Side-chain swaps in a nanobody against a DUF3848 protein

A largely helical surface that mixes greasy side chains with charged and polar ones poses a chemical problem. A binder gains by covering the nonpolar parts, but pays for any polar group it strips of water without supplying a partner. Here that surface belongs to the DUF3848 domain-containing protein from Agathobacter rectalis, possibly one domain of the full protein, and the binder is a nanobody of 126 residues. All structures and binding effects below are calculated, and only experiments could confirm them.

Target sequence: MDENVIEIKKQVRKVIELLEQRIILEPNRPILKTLYDRYMKAEEIISSNEDISKIMISGGCRAYLDAFSDYMNPLLGEMDKAEKMLSNLKK

Starting nanobody: QVQLVESGGGLVQAGGSLRLSCAASGRTSNIKAIGWFRQAPGKEREIVGAILSSDGSTYYADSVRGRVTISRDYAQNTVYLQMNSLKPEDTAVYYCAAVVRVRAGSTDPLELYQYWGQGTQVTVSS

The predicted pose of the binder on its target:
């Protein structure tokens, strides 16, 4: 597995773990489950060596901020890192 | 597998306090969160609050906010629900429950929790 792919896989897993925590604390917020499903699919795509252009996590930070106002939240920061890593890999 | 046992229920006067305990056993290292739920006669089971295993973050339902506190033992084997300023409407069977695995796609909070205790009765008299 390419070193850059290993790094984004680790970052995606980190976001998944934070999303799980948030879903437990706020189970009735559909946007959290939407973001969780996107990141779970991203991990699947990476692990299966599929085309990374199929990963659909871009726009997640915007979607989060449309539903929440806590812009200092660590989940948002980790999602931003993942989106930037993916953007760099697609170049 | 996880087993959960509630204790500490009973009869208490309005305005009083009560501490419930949730003792967990079995594969407790797999527990991601413990939640407290209650069910009053003729009502649906509702969440009271929850505590994460990872960092101890807590959630409280609006109906009890400011009157209850969830805390845990260092080893995560026992979680407590401290209830203060009790009212007759707090009368219910109280359950603890555990999350071991988050399943995407569910919108029902009750489906998030896989393991349940048998419950402990709390009765608040006027």
């Amino acid at each position: 597995m390419d070193e850059n792919v290993i790094e984004i896989k680790k970052q995606v897993r980190k976001v998944i773990e934070l999303l799980e925590q948030r879903i437990i604390l706020e189970p009735n917020r559909p946007i959290l489950k939407t973001l969780y499903d996107r990141y779970m699919k991203a991990e699947e795509i990476i692990s299966s060596n599929e085309d990374i252009s199929k990963i659909m996590i871009s726009g997640g930070c915007r979607a989060y901020l449309d539903a929440f106002s806590d812009y200092m939240n660590p989940l948002l920061g980790e999602m931003d890192k993942a989106e930037k890593m993916l953007s760099n890999l697609k170049k | 597998q996880v087993q959960l046992v509630e204790s500490g229920g009973g009869l208490v006067q309005a305005g009083g306090s009560l501490r419930l305990s949730c003792a967990a056993s079995g594969r407790t290292s797999n527990i991601k969160a413990i939640g407290w739920f209650r069910q009053a006669p003729g009502k649906e089971r509702e969440i009271v609050g929850a505590i994460l295993s990872s960092d101890g973050s807590t959630y409280y339902a609006d109906s009890v906010r400011g009157r209850v506190t969830i805390s845990r033992d260092y080893a995560q084997n026992t979680v407590y629900l401290q209830m203060n300023s009790l009212k007759p409407e707090d009368t219910a069977v109280y359950y603890c429950a555990a999350v071991v695995r988050v399943r995407a796609g569910s919108t029902d909070p009750l489906e998030l929790y896989q393991y349940w205790g048998q419950g402990t009765q709390v009765t608040v008299s006027s």

Numbering runs sequentially along each chain, not by an antibody scheme. In the starting model, the nanobody's three binding loops, CDR1 to CDR3, meet the target's helical residues Glu20, Gln21, Ile23, Ile24, Leu25, Lys33 and Tyr36, along with Pro27 in a loop. Every swap is made in the nanobody, and each trial builds on and is compared with the current lead, initially the starting design.

Trial 1 makes T107N and P109I in CDR3. Thr107 grazes the target's Pro27, Asn28 and Lys33, while Pro109 rests against Pro27. The variant is predicted to bind more tightly and becomes the current lead. Asn107 only brushes Lys33, and Ile109 takes over the contact with Pro27. Isoleucine may cover the proline ring better or free the loop's backbone, but neither swap is tested alone.

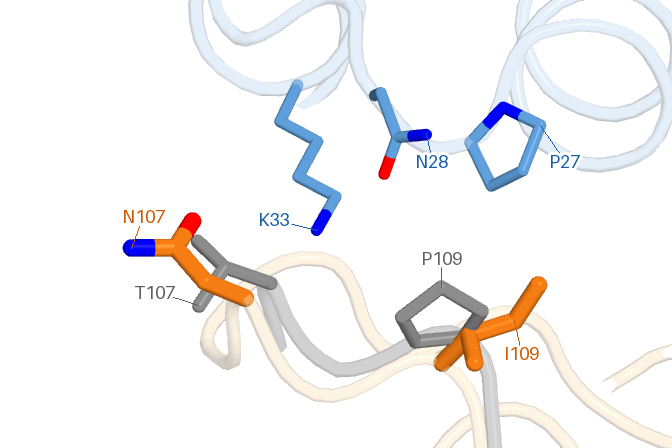
T107N and P109I near the target's Pro27, Asn28 and Lys33, with old side chains in gray, new ones in orange and target residues in blue. These views use one predicted model apiece and draw its polar contacts as dashes; the text follows the consensus of the predictions, so the two can differ.

Trial 2 pairs K32R in CDR1 with V102F in CDR3. Lys32 forms a salt bridge with the target's Glu20. Val102 lies against Glu20, Ile23, Ile24 and Tyr36, and its backbone hydrogen-bonds to Tyr36. Predicted binding is essentially unchanged, so the lead stays. Arg32 bridges both Glu17 and Glu20, and Phe102 covers the same residues as valine without the hydrogen bond. Losses elsewhere may cancel any gain: the binder's Ser57 leaves Leu25, Tyr59 leaves Pro27, and Ser106 drops its backbone hydrogen bond to Lys33.

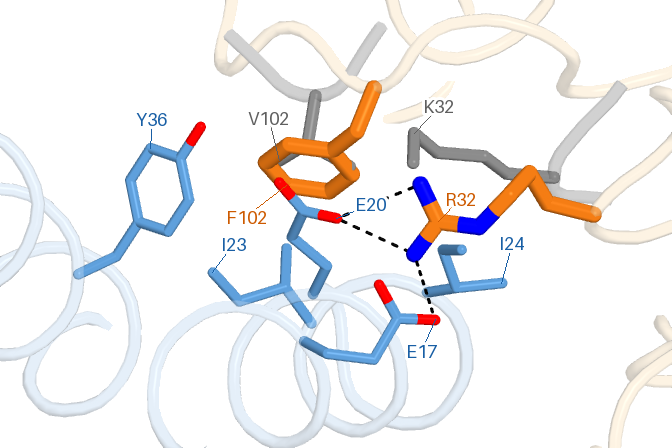
V102F and K32R with the target's Glu17, Glu20, Ile23, Ile24 and Tyr36.

Trial 3 introduces S57E in CDR2 and V99Y in CDR3. Ser57 sits against the target's Leu25, and Val99 just reaches Ile24. Predicted affinity decreases sharply, and the pair is dropped. The variant cannot be placed reliably, so its contacts are unknown. A charge beside leucine or a large ring crowding Ile24 could each be responsible.

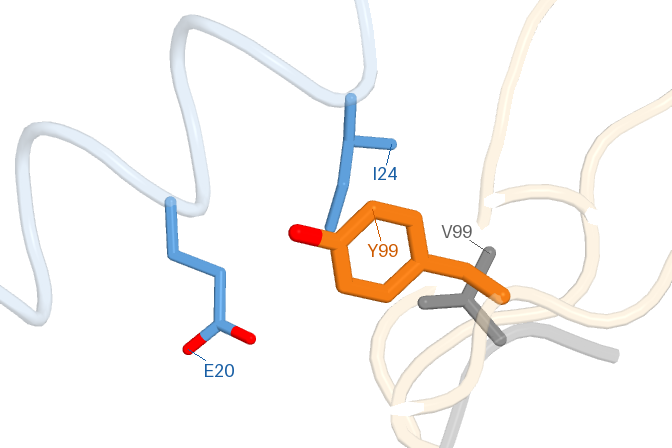
V99Y with the target's Glu20 and Ile24.

Trial 4 tries A33R in CDR1 and S54D in CDR2. Ala33 touches the target's Ile24, and Ser54 hydrogen-bonds to Gln21. The modelled interaction gets much weaker, with no dependable binding geometry, and the lead holds. Arginine probably fits poorly where a methyl group meets a nonpolar side chain, and aspartate cannot donate a hydrogen bond as serine can.

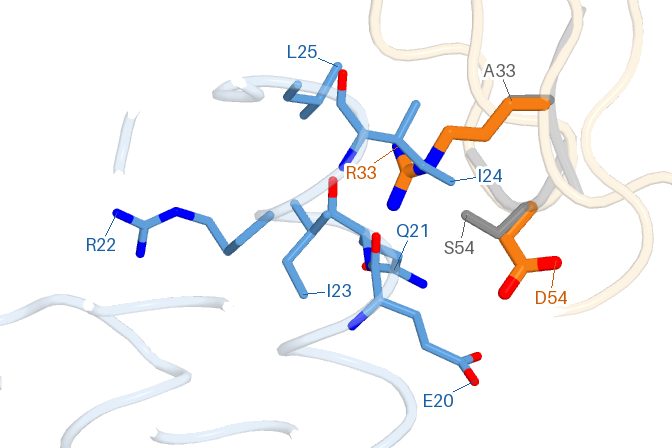
A33R and S54D, laid onto the earlier design's pose, beside target residues Glu20 through Leu25.

Trial 5 combines A33T with L112M in CDR3. Ala33 meets the target's Ile24, while Leu112 lies across Ile23 and Ile24. Although these are modest chemical changes, the variant is predicted to bind far more weakly and is set aside. No trustworthy pose emerges. Both positions border Ile24, which suggests that the fit there tolerates little change in shape.

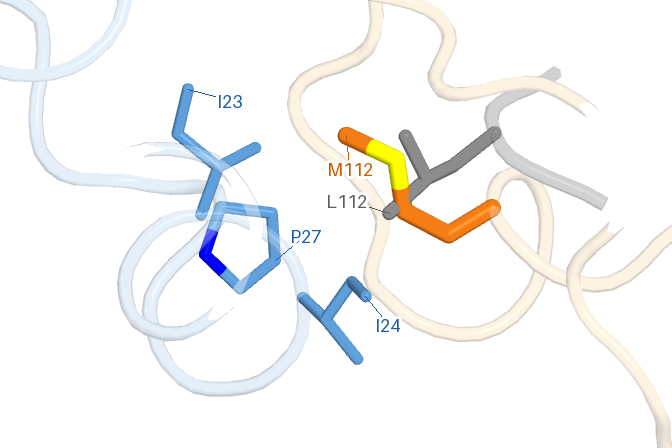
L112M with the target's Ile23, Ile24 and Pro27.

Trial 6 makes V102Y and I109P. Val102 occupies the target patch formed by Glu20, Ile23, Ile24 and Tyr36, and Ile109 contacts Pro27. The result is inferior by the score and is not kept. The new residues touch the same partners, minus the backbone hydrogen bond to Tyr36. The binder's Val99 settles onto Ile24 and Asn107 onto Lys33, but the Lys32 salt bridge, the Ala33 contact and the Ser54 hydrogen bond all disappear. One or both swaps seem to loosen the hold of CDR1 and CDR2.

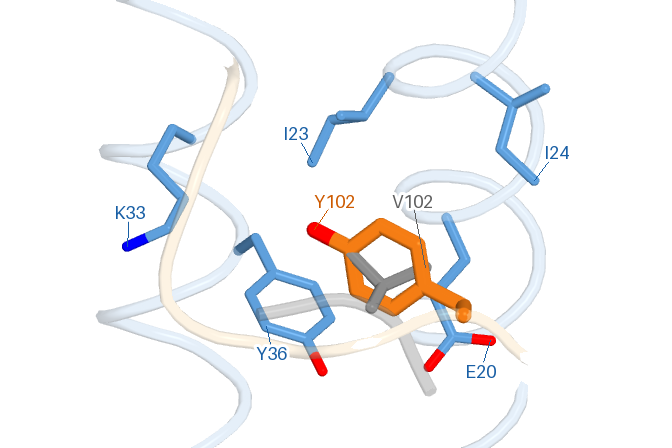
V102Y with the target's Glu20, Ile23, Ile24, Lys33 and Tyr36.

Trial 7 puts two arginines into CDR3, V102R and A104R. Val102 covers its largely nonpolar patch, and Ala104 leans on the target's Tyr36. Predicted binding is greatly reduced, so both are discarded. The model offers no credible arrangement to inspect. Despite the nearby Glu20, long charged side chains are plausibly a poor match for two isoleucines and a tyrosine.

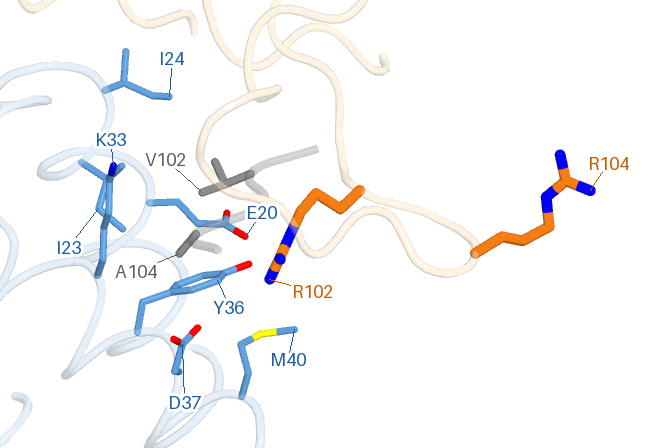
V102R and A104R, laid onto the earlier design's pose, near the target's Glu20, Ile23, Ile24, Tyr36 and Asp37.

Trial 8 tests V102N with I109P, again replacing the valine that reaches the target's Ile23 and Ile24 and the isoleucine beside Pro27. Predicted affinity decreases steeply, the pose becomes uncertain, and the lead is retained. Only position 102 differs from trial 6, so asparagine fares worse here than tyrosine, probably because a small polar amide gives little nonpolar cover.

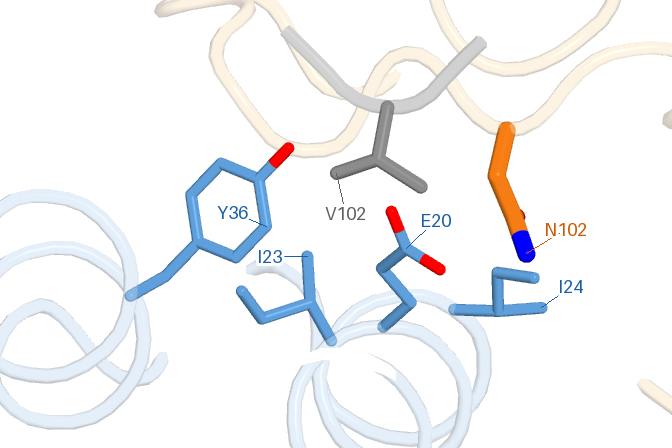
V102N with the target's Glu20, Ile23, Ile24 and Tyr36.

Trial 9 makes Y59S in CDR2 and N107A in CDR3. Tyr59 spans the target's Leu25 and Pro27, whereas Asn107 only skims Lys33. The modelled interaction gets stronger, and this becomes the current lead. Ser59 still touches Leu25 and now hydrogen-bonds to its backbone, while Ala107 stays at the fringe. The binder's Val99 closes onto Ile24 as Ser57 eases off Leu25. Removing the ring may let the nanobody seat better, though the two swaps are not separated.

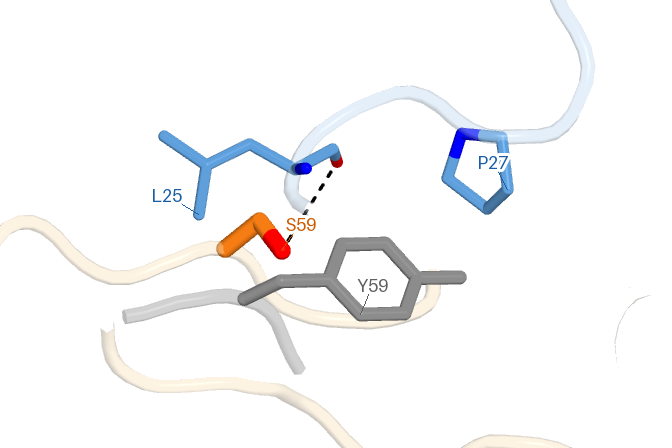
Y59S with the target's Leu25 and Pro27.

Trial 10 brings I109V and Y113K into CDR3. Ile109 lies against the target's Pro27, and Tyr113 makes glancing contact with Ile24. The variant is far inferior by the score and goes no further. Without a reliable pose, the cause is open. Valine offers less surface to Pro27, while lysine puts a charge near Ile24 and removes a ring that may support the loop.

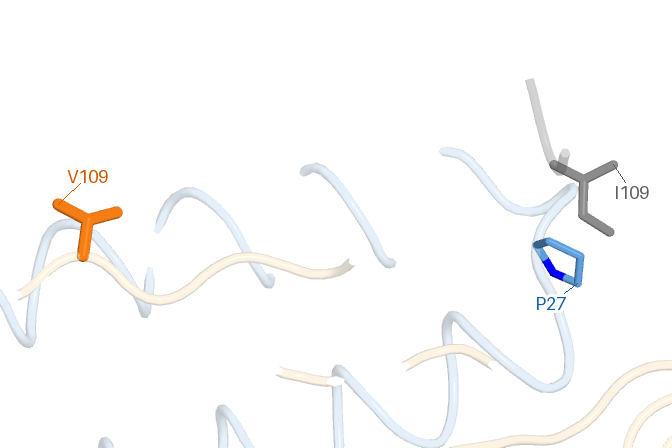
I109V, laid onto the earlier design's pose, with the target's Pro27.

Trial 11 pairs K32L with S59Y. Lys32 holds the salt bridge to the target's Glu20, and Ser59 the hydrogen bond to the Leu25 backbone. Predicted binding is reduced, leaving the lead in place. Leu32 merely grazes Ile24, and Tyr59 touches Leu25 without the hydrogen bond. The binder's Ser57 returns to Leu25, but this apparently does not make up for the lost polar links.

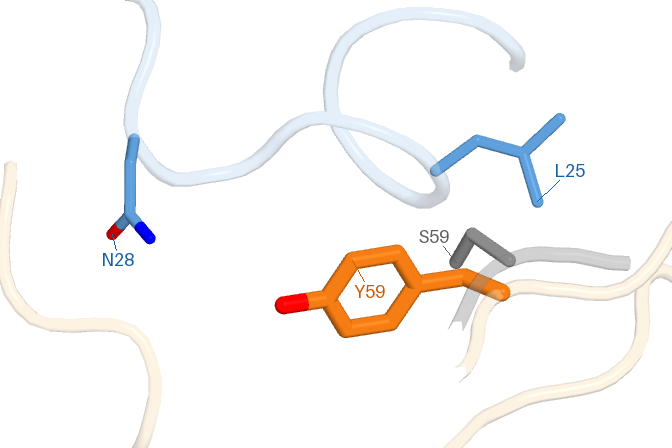
S59Y with the target's Leu25 and Asn28.

Trial 12 adds two acids to CDR3, S106E and A107E. Ser106 hydrogen-bonds through its backbone to the target's Lys33, which Ala107 lightly touches. Predicted affinity hardly moves, and the swaps are not adopted. Both contacts persist, and neither glutamate forms a salt bridge, while the binder's Leu112 trades Ile23 for Ile24. These side chains probably remain in water, where charge gains or costs little.

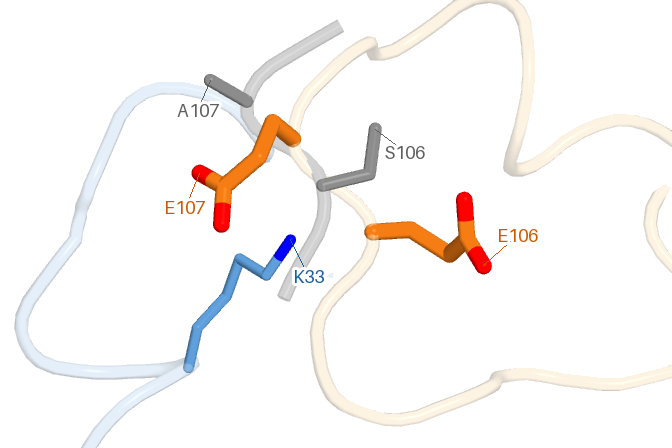
S106E and A107E with the target's Lys33.

Trial 13 applies K32R and V102F to the lead that now carries Ser59 and Ala107. Lys32 pairs with the target's Glu20. In this background Val102 touches only Glu20 and Ile24, plus its backbone hydrogen bond to Tyr36. The variant is predicted to bind more tightly and takes over as the current lead. Arg32 both lies along Glu20 and forms the salt bridge, and Phe102 reaches Glu20, Ile23, Ile24 and Tyr36. The hydrogen bonds from positions 102 and 106 are lost, as is the binder's Leu112 contact with Ile23. The same pair was neutral in trial 2, so its value depends on context, perhaps because the ring now fills space that valine leaves open.

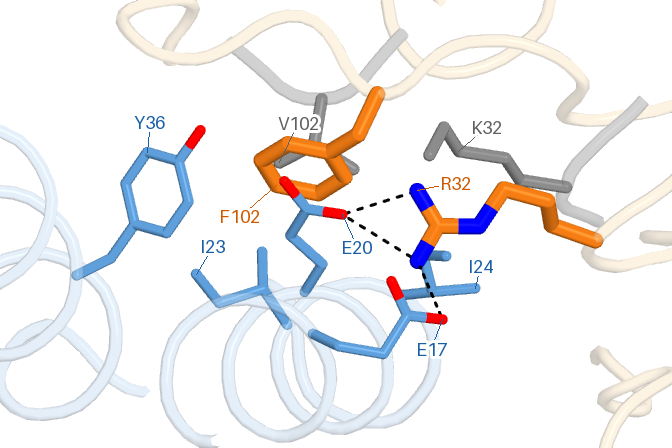
V102F and K32R among the target's Glu17, Glu20, Ile23, Ile24 and Tyr36.

Trial 14 tries S54H and I109Y. Ser54 hydrogen-bonds to the target's Gln21, and Ile109 rests against Pro27. The modelled interaction gets weaker, and neither swap is kept. Tyr109 maintains the Pro27 contact, but His54 scarcely reaches Gln21. The missing hydrogen bond is the visible loss, although the bulk of tyrosine could also contribute.

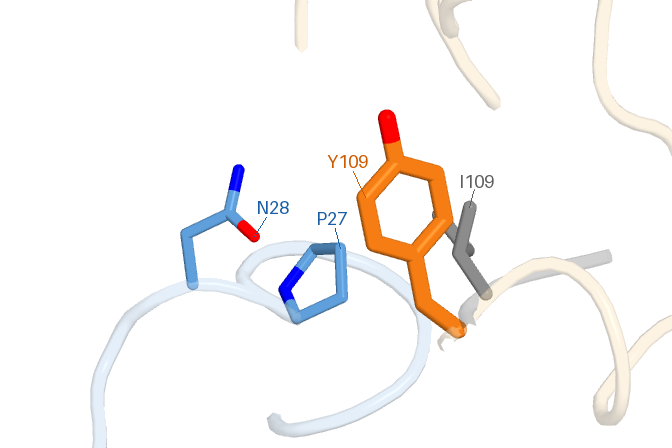
I109Y with the target's Pro27 and Asn28.

Trial 15 makes R32K and S59Y, restoring two starting residues. Arg32 engages the target's Glu20, and Ser59 bonds to the Leu25 backbone. Predicted affinity decreases by a large margin, so the lead stands. Lys32 finds no lasting partner, and Tyr59 contacts Leu25 and Glu26 without a hydrogen bond. Lysine did reach Glu20 in designs with Val102, so arginine may be the better companion to Phe102, though the change at 59 clouds that inference.

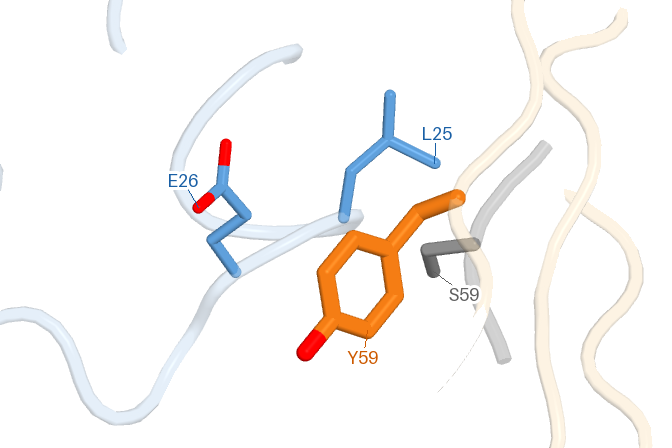
S59Y with the target's Leu25 and Glu26.

Trial 16 combines S59V with F102K. Ser59 touches and hydrogen-bonds to the target's Leu25, while Phe102 spans the patch from Glu20 to Tyr36. The variant is predicted to bind much more weakly and is rejected. Val59 keeps only nonpolar contact with Leu25, Lys102 has no consistent partner, and the nanobody shifts. Its Ile47 now meets Leu25 and its Leu110 meets Ile23 and Tyr36, while Leu52 leaves Gln21 and Leu25, and Arg32 no longer lies along Glu20. Replacing the central ring with a charge likely removes an anchor.

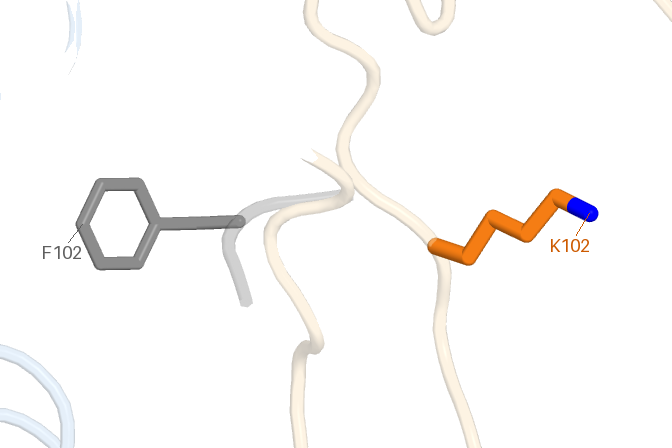
F102K, with the old binder laid onto the new pose and no target residue close enough to draw.

Trial 17 introduces R32Y and S57G. Arg32 forms the salt bridge with the target's Glu20, and Ser57 now only brushes Leu25. Predicted binding is reduced, and the lead is unchanged. Tyr32 hydrogen-bonds to Glu20 and touches Ile24, while Gly57 remains marginal. A neutral hydrogen bond may be a poor substitute for the charge pair, though glycine could also loosen CDR2.

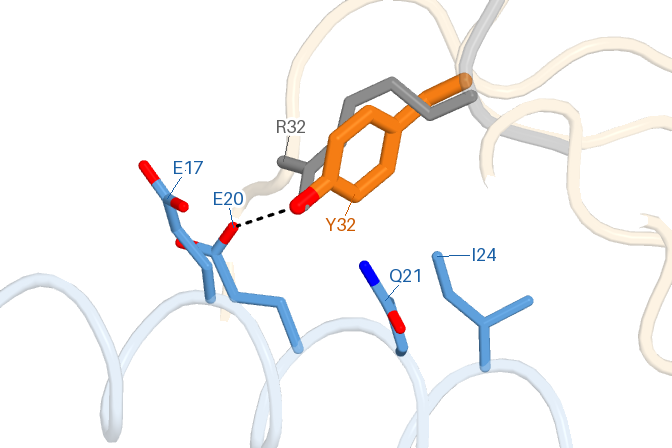
R32Y with the target's Glu17, Glu20, Gln21 and Ile24.

Trial 18 makes T58R in CDR2 and V99N in CDR3. Thr58 skims the target's Leu25, and Val99 sits against Ile24. This pair is inferior by the score and is left behind. Both new residues keep those contacts. The binder's Ile47, Ala50 and Leu112 gain contact with Pro27, Leu25 and Ile23, respectively, but Ala33 leaves Ile24, Ser54 loses its hydrogen bond, and Arg32 fits less closely against Glu20. A polar amide beside Ile24 may unsettle its neighbors.

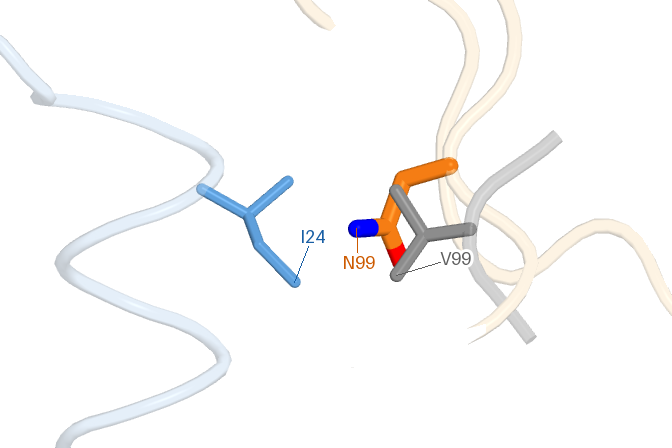
V99N with the target's Ile24.

Trial 19 tests S59G with G105A in CDR3. Ser59 hydrogen-bonds to the target's Leu25 backbone, and Gly105 is at the edge of Lys33. Predicted binding is about the same, so the lead remains. Gly59 and Ala105 make only faint contact with those residues. Losing the hydrogen bond at little apparent cost suggests that small size at 59 may matter more than the hydroxyl.

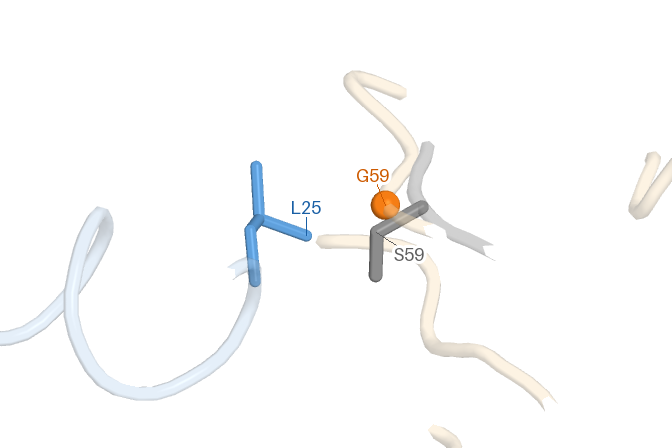
S59G with the target's Leu25.

The best design overall comes from trial 13 and carries K32R, Y59S, V102F, T107A and P109I. It is predicted to bind far more tightly than the starting nanobody, with moderate confidence in the modelled interface.

Final nanobody: QVQLVESGGGLVQAGGSLRLSCAASGRTSNIRAIGWFRQAPGKEREIVGAILSSDGSTSYADSVRGRVTISRDYAQNTVYLQMNSLKPEDTAVYYCAAVVRFRAGSADILELYQYWGQGTQVTVSS

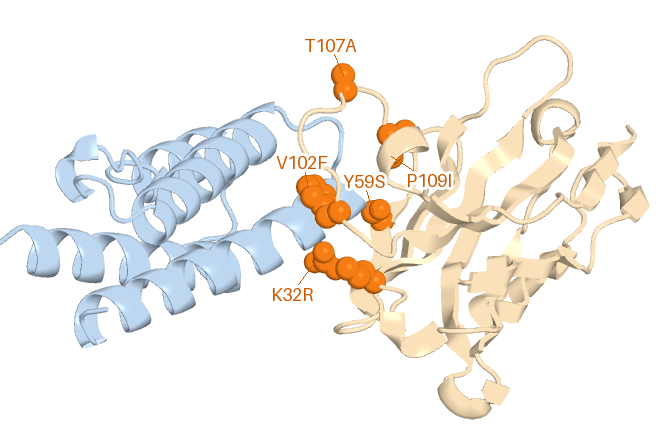
The whole final complex, with the target in pale blue, the binder in pale orange and side chains that differ from the start as orange spheres.

Because the swaps came in pairs, preferences at single positions remain inferences. The predictions favor close nonpolar cover of the target's Ile23, Ile24, Leu25 and Tyr36. The binder's Ala33, Leu52, Val99 and Phe102 surround Ile24, with Leu52 extending to Leu25, Phe102 to Ile23 and Tyr36, and Ala104 also meeting Tyr36. Isoleucine at binder position 109 suits the target's Pro27.

Around that core, the models favor a positive side chain at binder position 32 for the target's Glu20, preferably arginine alongside Phe102. They also favor serine at 54 to hydrogen-bond with Gln21, and a small residue at 59 beside Leu25. Binder positions 105 to 107 appear tolerant, and acids near the target's Lys33 bring no predicted gain. The changes to avoid are charged or small polar residues at 102, larger or more polar ones at 33 and 99, and any that trade away the links to Glu20 and Gln21 for extra contact elsewhere.